Editing an antibody Fv against PqqD

The target is coenzyme PQQ synthesis protein D (PqqD) from Bacillales.

Target sequence: MNILGADIIMKQFIRKSDYETTHSDDELIVLNTDESTVTKLNEQGGYCWSLLGEVQTVESLSKAIQQKYGSDTINKKSNIEVFLLKLMEYGLIKNVV

Starting heavy and light chains, each numbered sequentially: VH: QVQLVQSGAEVKKPGSSVKVSCKASGGSLNIFFISWVRQAPGQGLEWMGWIVLLFDKPNYAQKFQGRVIITADESSNTAYMELNSLKSEDTAVYYCAKMVKFIDISLPSSSSELENIWGQGTMVTVSS VL: DIVLTQTPLSLPVSLGDQASISCRSSQSLQDRNGKKNRHWYLQKPGQSPKLLIYKASNRFSGVPDRFSGSGSGTDFTLKISRVEAEDLGVYFCSQYTRNQLMTFGAGTKLELK

Backbone model:
């Protein structure tokens, strides 16, 4: 069964390409010339983006966020799920498996 | 509502240079994504280059490499295109434009804006 | 360099006609989602170009549904189901490449017979 919401916790993600990036204060700016987009990520999003240079899951990103920024709210994994779905929507990451 | 306002028309002699300004207003964006496109009378559109301010790295069409300089000034919210060694063939309307989709992903929210905003155009006439 | 060839270069019409404009590229390109990064612009007389269709088939905000785009690979088409006076002008297809280059077709002038 391939229901998007049910499968995302087990899916593996990685950056789709080596995008040019730069910082503006604590925010990360990602340039995607193939899609003609510029994406701004906040500090936590930028940290997740740095980890997505290697294969990541919702679980691995959730643990990394908790480890770096301390305890989170009940919705931490759901926020990471939304983040990954948005990156997929805008063509910045791909599903590995 | 963002608007792009360009400098006025110019008449230039061959061999000289022109610098066209493009001021952004009505927005609070710290990032300027400005393309320059020209159109000779009765002709089509020709892309010249672009700049994204935060990367401080303009990119030029091969035809214009070595003659065009694209810059931006954050403090005045203004982009510039300078074309050197002008020839009669450079007579055209020069447009600045924002043609890039801007995406803001701030956990847990996100937003996006597809930008398609053109300046009014600047006529540059090169005649001897 | 990618060359975009538009046909026809001039398209005389009567108001209410259907119109079709073709844009063919010299090379087949795919974006990351398997769709071509093709766009259509309209430049009305005395005005700056305005985006109509992006990524082959998506209408930009405020564009009437009488405009539709289609195509893949090297061949793309813009259709207008019923031409209105405000649709007259020059239509350009365009494409970004992986090298941050942008290319325009030569344009198709939609004009009254």
């Amino acid at each position: 069964m391939n229901i998007l919401g049910a499968d995302i916790i087990m899916k593996q993600f990685i950056r789709k390409s080596d995008y040019e990036t730069t910082h503006s204060d604590d925010e990360l700016i990602v340039l995607n010339t193939d899609e003609s987009t510029v994406t701004k990520l906040n500090e936590q999003g930028g940290y997740c983006w740095s980890l997505l240079g290697e294969v990541q899951t919702v679980e691995s990103l959730s643990k990394a966020i908790q480890q770096k920024y301390g305890s989170d709210t009940i919705n931490k994994k759901s926020n990471i799920e939304v983040f990954l779905l948005k990156l997929m929507e805008y063509g910045l990451i791909k599903n590995v498996v | 509502q963002v608007q792009l306002v360009q400098s006025g028309a110019e008449v230039k002699k061959p061999g000289s240079s022109v610098k066209v300004s493009c001021k952004a207003s009505g927005g609070s964006l710290n990032i300027f994504f400005i393309s320059w496109v020209r159109q000779a009378p009765g002709q089509g559109l020709e892309w010249m280059g672009w700049i994204v301010l935060l990367f401080d790295k303009p990119n030029y069409a091969q035809k214009f490499q070595g003659r065009v300089i694209i810059t931006a000034d954050e403090s005045s919210n203004t982009a510039y295109m300078e074309l050197n060694s002008l020839k009669s063939e450079d007579t055209a309307v020069y447009y600045c434009a924002k043609m890039v989709k801007f995406i803001d992903i701030s956990l847990p929210s996100s937003s996006s804006e597809l930008e398609n905003i053109w300046g009014q155009g600047t006529m540059v006439t090169v005649s001897s | 360099d990618i060359v975009l060839t538009q046909t026809p270069l001039s398209l005389p019409v009567s108001l209410g006609d259907q119109a079709s404009i073709s844009c063919r590229s010299s090379q087949s390109l795919q974006d990351r989602n398997g769709k071509k990064n093709r766009h259509w612009y309209l430049q009305k007389p005395g005005q700056s170009p305005k985006l109509l269709i992006y990524k082959a088939s998506n209408r930009f905000s405020g564009v009437p549904d009488r405009f539709s785009g289609s195509g893949s690979g090297t061949d793309f088409t813009l259709k207008i189901s019923r031409v209105e006076a405000e649709d007259l002008g020059v239509y350009f297809c365009s494409q970004y490449t992986r090298n941050q280059l942008m290319t325009f077709g030569a344009g198709t002038k939609l004009e009254l017979k």

Nothing here is measured in a laboratory: every structure and every outcome is a computer prediction.

The first candidate carries light R98Y, in CDR-L3, and scores level with the starting design. The arginine only grazes target D34, while the tyrosine rests against it more fully. That closer fit brings no evident benefit, so the starting sequence remains the working design.

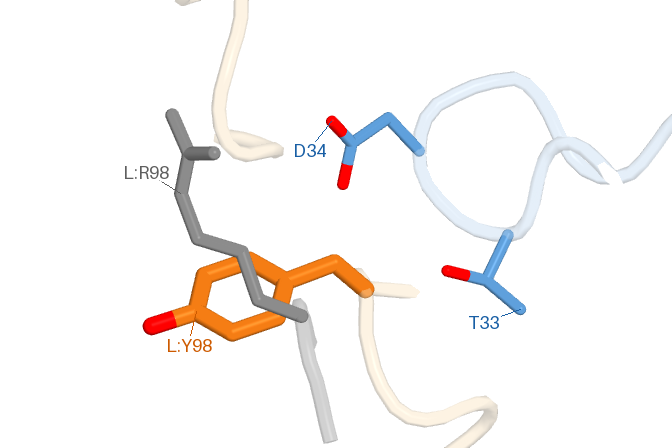
Light R98Y near target T33 and D34, with the old side chain in gray, the new one in orange and target residues in blue. Dashes in these pictures mark polar contacts in a single prediction; some don't hold up in repeat predictions, and the text doesn't count them.

With heavy F55L, in CDR-H2, predicted binding is reduced. The phenylalanine lies across target E20, T21, T22 and L31. The leucine version cannot be placed reliably, so its contacts are unknown, but a reasonable inference is that this patch needs the broad face of a ring more than a smaller, branched side chain.

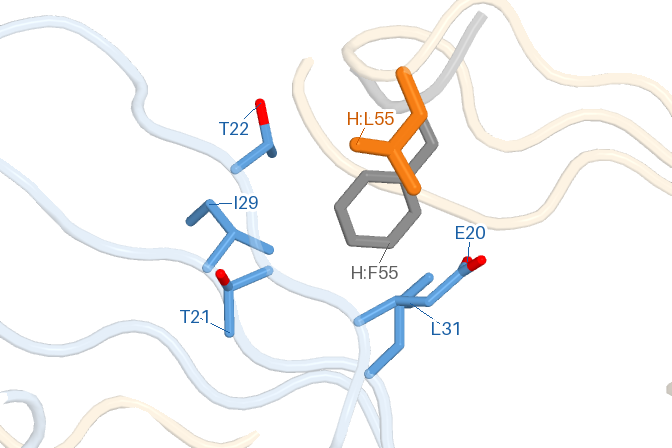
Heavy F55L with target E20, T21, T22, I29 and L31.

Heavy S106R, in CDR-H3, scores below the working design. The small serine sits against target N42, and with arginine the model finds no dependable arrangement for the complex. A long, charged side chain may be hard to accommodate where the loop runs so close to the target.

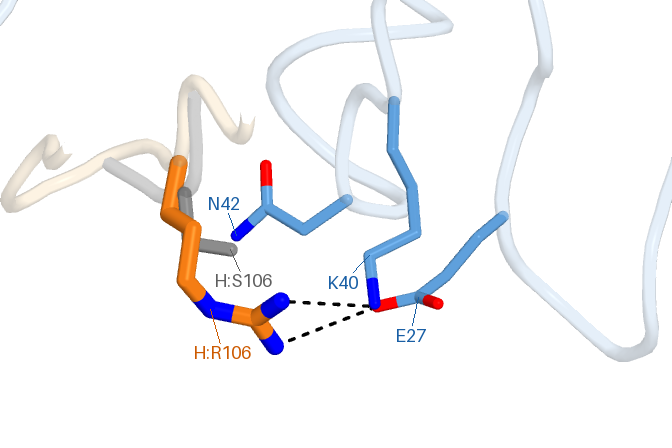
Heavy S106R with target E27, K40 and N42.

The next candidate pairs heavy L54M with light R98Y, and predicted binding is unchanged. In CDR-H2, the leucine touches target I29, whereas the more flexible methionine reaches T22 and S24. The light-chain tyrosine only brushes target D34, and a few contacts elsewhere lapse, including that of heavy V100 with target V38. Neither edit is kept.

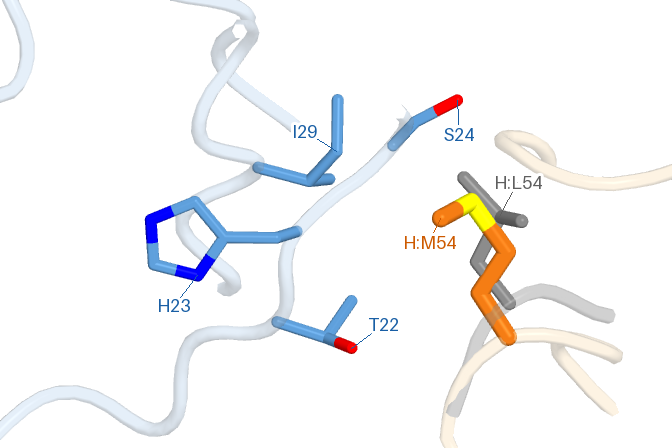
Heavy L54M with target T22, H23, S24 and I29.

Heavy K101E reverses a charge in CDR-H3 and improves predicted binding. Both side chains lie against target T37, and both residues form a backbone hydrogen bond with V38, although the one to S36 is no longer seen. Elsewhere, heavy F33 meets target L31 and light N33 reaches target E89, while light K55 loses its salt bridge to target E35. The glutamate gains no partner of its own, so the local contacts do not explain the improvement. This candidate becomes the working design.

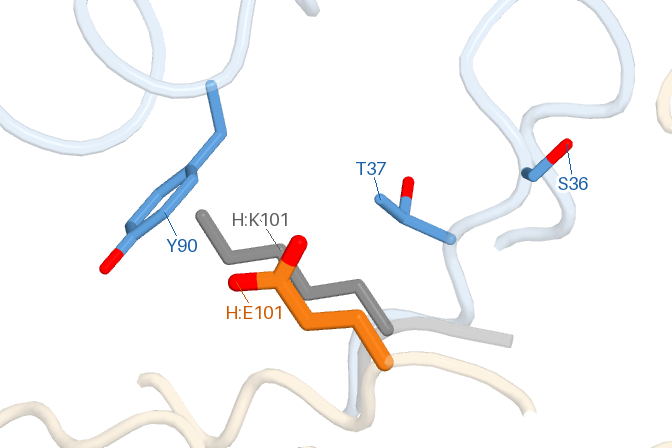
Heavy K101E with target S36, T37 and Y90.

Light Y96L, in CDR-L3, scores about the same as the new working design. The tyrosine leans on target S36, and the leucine touches both S36 and E35. The aromatic ring appears dispensable here, but replacing it offers no advantage, and the tyrosine stays.

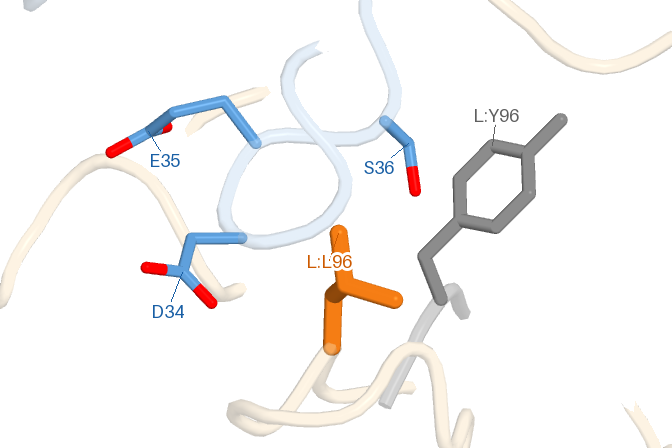
Light Y96L with target D34, E35 and S36.

A candidate combining heavy E101T, D104N and I105L leaves predicted binding unchanged. Threonine 101 preserves the contact with target T37 and the backbone bond to V38, as expected of a bond that needs no particular side chain. Asparagine 104 gives up the salt bridge to target K40. Leucine 105 keeps the isoleucine's backbone bonds and its contacts with target T39, L41, F83 and K86, and also reaches L87 and Y90. Gains and losses may cancel, or each may be small. The edits are set aside.

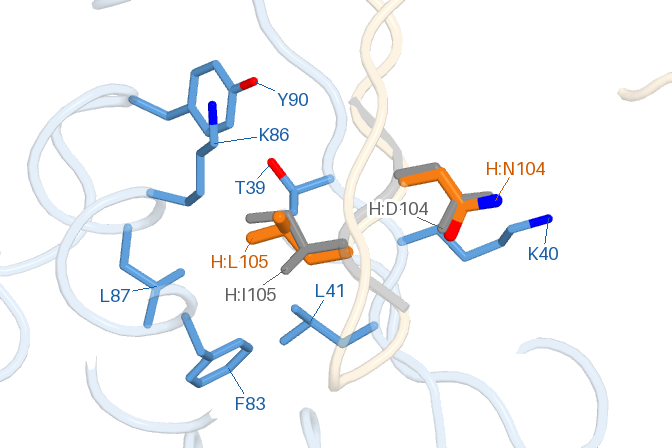
Heavy I105L and D104N with target T39, K40, L41, F83, K86, L87 and Y90.

Heavy F102L, heavy L107F and light N33R together score above the working design. At heavy 107, leucine touches target Q44, N75 and F83. Phenylalanine keeps the backbone hydrogen bond to N42 and settles among Q44, G45, C48, I65, I74 and F83, a largely nonpolar pocket between helices that suits a large ring. Position 102, by contrast, lets go of target K40 and now only skims V38, while light R33 retains a hydrogen bond to the backbone of target M88 but loses E89. Filling the pocket is the likeliest source of the gain, though this candidate cannot separate the edits. All three are carried forward.

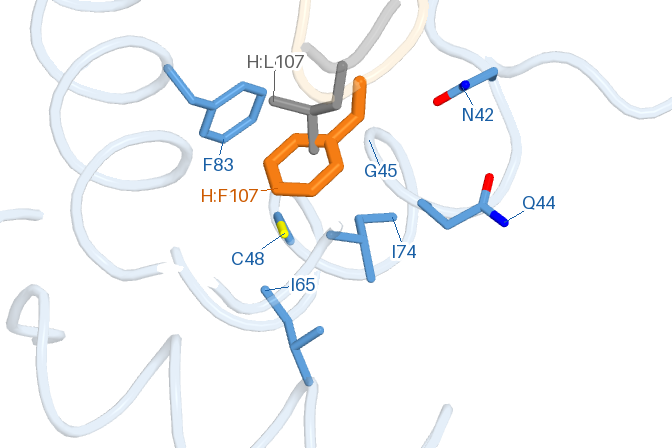
Heavy L107F with target N42, Q44, G45, C48, I65, I74 and F83.

Predicted binding holds steady when CDR-L3 receives light Y96L, N99G and Q100A. Leucine takes over the tyrosine's contact with target S36. Positions 99 and 100 have no consistent partner beforehand; afterward, the glycine just reaches target D34 and the alanine touches T33. This loop seems tolerant of smaller side chains, and the working design stays as it is.

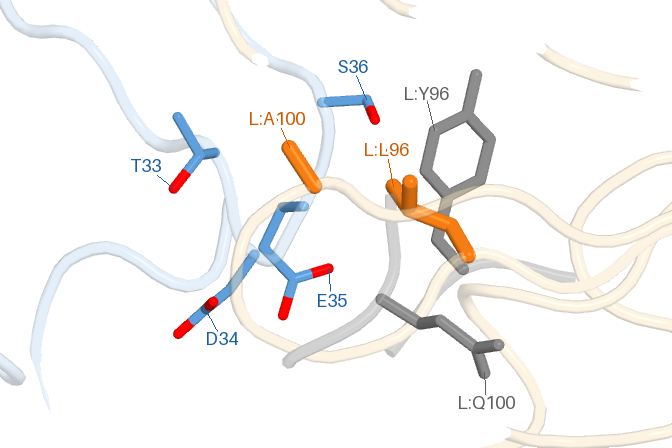
Light Y96L and Q100A with target T33, D34, E35 and S36.

The combination of heavy I31E, F33Y and P108N scores below the working design. In CDR-H1, glutamate 31 trades a nonpolar contact with target V38 for a salt bridge to K40, and tyrosine 33 shifts from target L31 to V38. Replacing the rigid proline in CDR-H3 removes a contact with target N79. Heavy I105 and F107 also both lose their backbone bonds to target N42. The new salt bridge may be poor compensation for a loosened CDR-H3, but no single edit can be blamed.

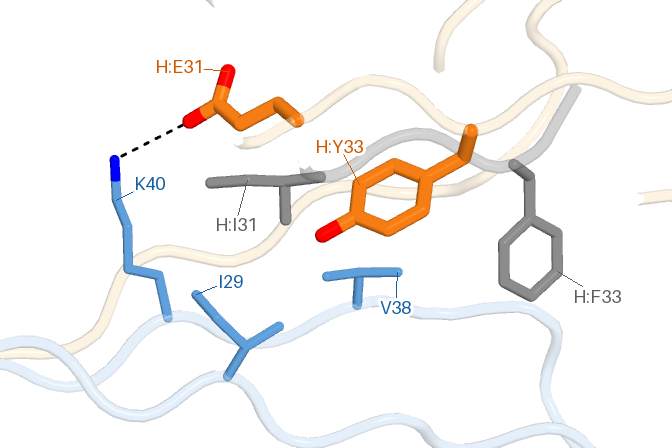
Heavy F33Y and I31E with target I29, V38 and K40, the old binder laid onto the new pose.

With heavy I105E, heavy F107V and light R98H, predicted binding is greatly reduced. Glutamate 105 keeps the backbone bonds to target K40 and N42 but leaves T39 and F83, placing a charge beside L41, K86 and Y90. Valine 107 is too short to fill the pocket and touches only target I74 and F83. The light-chain histidine loses the salt bridge that R98 makes with target D34 in the working design. Since the backbone bonds at 105 and 107 survive, the result suggests that they are not enough without good side-chain packing.

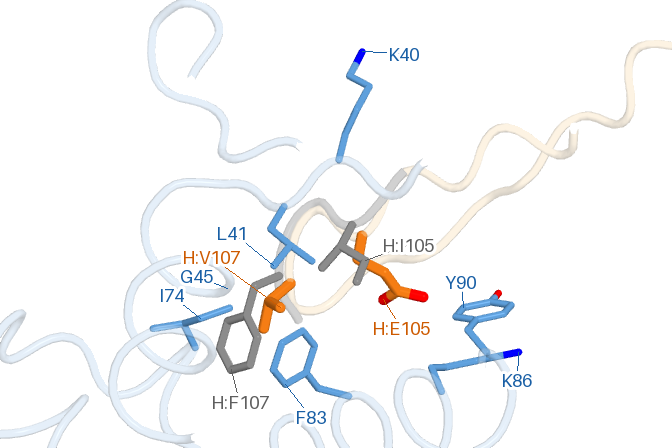
Heavy I105E and F107V with target K40, L41, G45, I74, F83, K86 and Y90.

Light N99G on its own scores level with the working design. Neither asparagine nor glycine holds a lasting contact with the target, so removing this side chain changes little. The edit is not adopted.

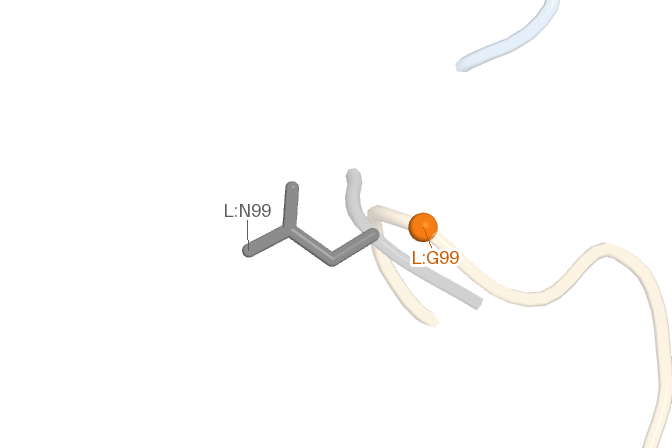
Light N99G, with no target residue close enough to be drawn.

The following candidate applies light Y96L alone to the current working design, and predicted binding is unchanged. The tyrosine's contact with target S36 gives way to glancing ones with T33, D34 and S36. A looser fit here apparently costs little.

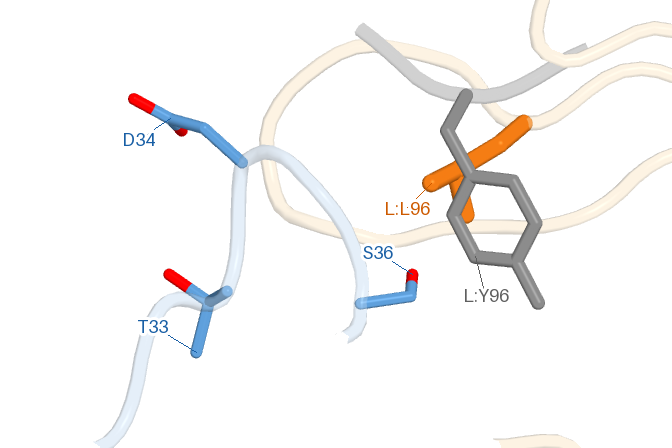
Light Y96L with target T33, D34 and S36.

Heavy L102V scores neither above nor below the working design. Leucine only skims target V38, and valine is similarly marginal against V38 and K40. Although it lies within the closely bound stretch of CDR-H3, this side chain seems to contribute little. Leucine is retained.

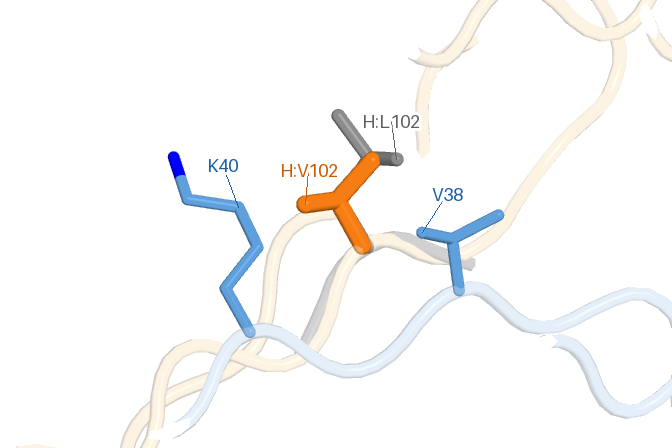
Heavy L102V with target V38 and K40.

Predicted binding is improved by heavy P58T together with heavy D104Y. Position 58, in CDR-H2, has no regular contact with the target as either residue. Aspartate 104 by now makes only a faint contact with target K40, whereas tyrosine lies against it, plausibly because a ring can cover the hydrocarbon stem of a lysine. Hydrogen bonds also appear from heavy S106, light Y96 and light Q100 to target N42, S36 and T33, respectively. The tyrosine offers the more direct explanation, but the threonine could act through loop shape. Both edits enter the working design.

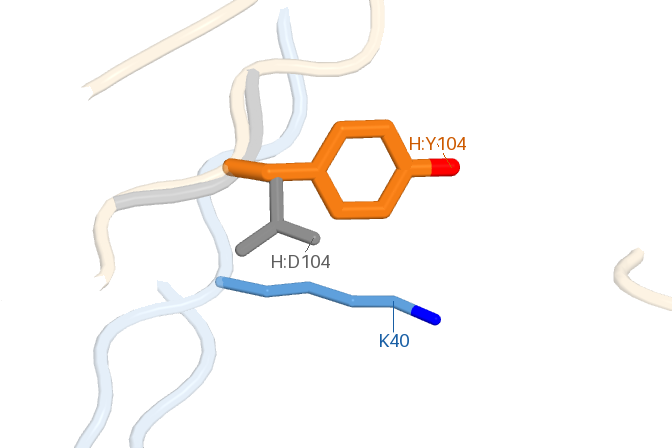
Heavy D104Y with target K40.

Heavy F33W, I103Y and F107K give a candidate that scores far below the working design. Tryptophan 33 keeps the contacts with target L31, T33, S36 and V38. Tyrosine 103 likewise keeps those with T37, T39 and Y90, along with the backbone bonds to V38 and K40. Lysine 107, however, abandons the pocket and loses its backbone bond to N42. The cost of burying a charge among nonpolar residues makes it the leading suspect, although the two bulkier rings may contribute.

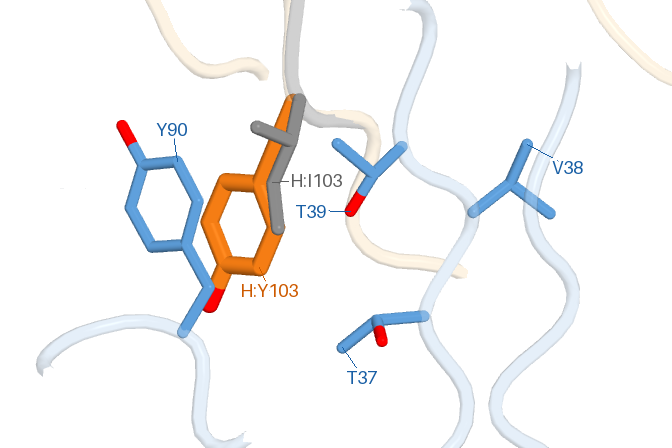
Heavy I103Y with target T37, V38, T39 and Y90.

Light Y96L, made in this latest working design, leaves predicted binding where it was. The tyrosine now forms a hydrogen bond with target S36, which leucine cannot supply, and leucine hardly reaches that residue. The bond therefore seems to add little, and the working design is unaltered.

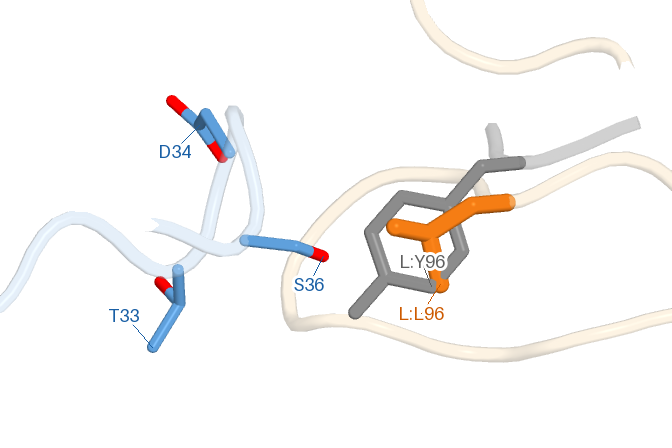
Light Y96L with target T33, D34 and S36.

Heavy F32E, heavy W50N and light Y96K reduce predicted binding. Phenylalanine 32 has no stable target contact, and glutamate only just approaches target K40. Asparagine 50 loses the tryptophan's contact with target T33, which heavy F33 also ceases to touch. The light-chain lysine stays against target S36 without the hydrogen bond. Because leucine sheds that bond harmlessly, suspicion falls on the two lost heavy-chain rings, which may also support their loops, or on the added charges.

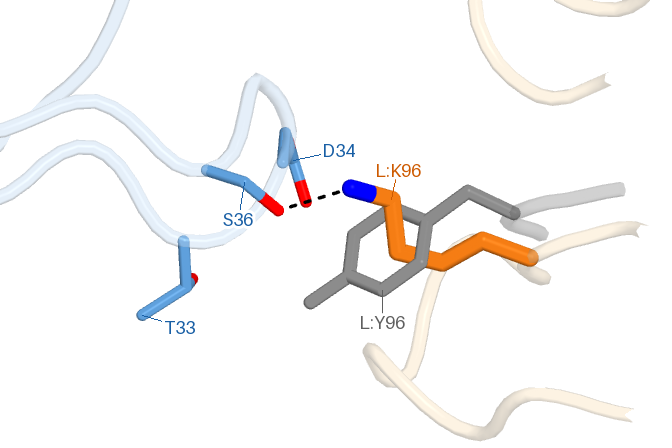
Light Y96K with target T33, D34 and S36.

The best design carries heavy P58T, K101E, F102L, D104Y and L107F, with light N33R. It scores far above the starting design, and its interface is predicted with confidence.

Final sequence: VH: QVQLVQSGAEVKKPGSSVKVSCKASGGSLNIFFISWVRQAPGQGLEWMGWIVLLFDKTNYAQKFQGRVIITADESSNTAYMELNSLKSEDTAVYYCAKMVELIYISFPSSSSELENIWGQGTMVTVSS VL: DIVLTQTPLSLPVSLGDQASISCRSSQSLQDRRGKKNRHWYLQKPGQSPKLLIYKASNRFSGVPDRFSGSGSGTDFTLKISRVEAEDLGVYFCSQYTRNQLMTFGAGTKLELK

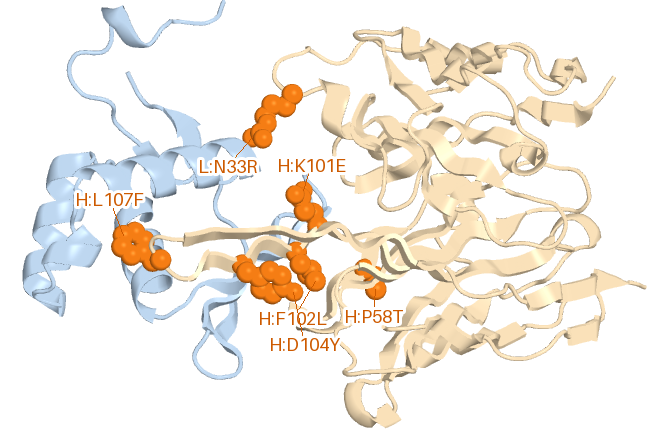
The whole final complex, with the target in pale blue, the binder in pale orange and side chains that differ from the start as orange spheres.

The predictions favor a binder whose CDR-H3 runs along the target strand, with heavy 101, 103, 105 and 107 making backbone hydrogen bonds from target S36 to N42. Heavy 107 is best served by a large nonpolar ring in the pocket lined by target G45, C48, I65, I74, I80 and F83. Heavy 105 suits isoleucine or leucine against target T39, L41 and F83, with isoleucine at heavy 103 covering T37, T39 and Y90. Glutamate is preferred to lysine at heavy 101, serine to arginine at 106, and tyrosine at 104 appears to suit target K40.

Beside this core, the predictions favor keeping phenylalanine at heavy 55, over target E20 to T22, I29 and L31, and probably the rings of heavy F33 and W50 near target T33. Heavy 102 and light 96, 98 and 99 tolerate substitution but show no gain from the single edits tried. The changes to avoid are a smaller side chain at heavy 55, a long charged one at heavy 106 and, judging from combined edits, a charge at heavy 105 or 107, a shortened side chain at 107, or anything that pulls CDR-H3 away from target N42.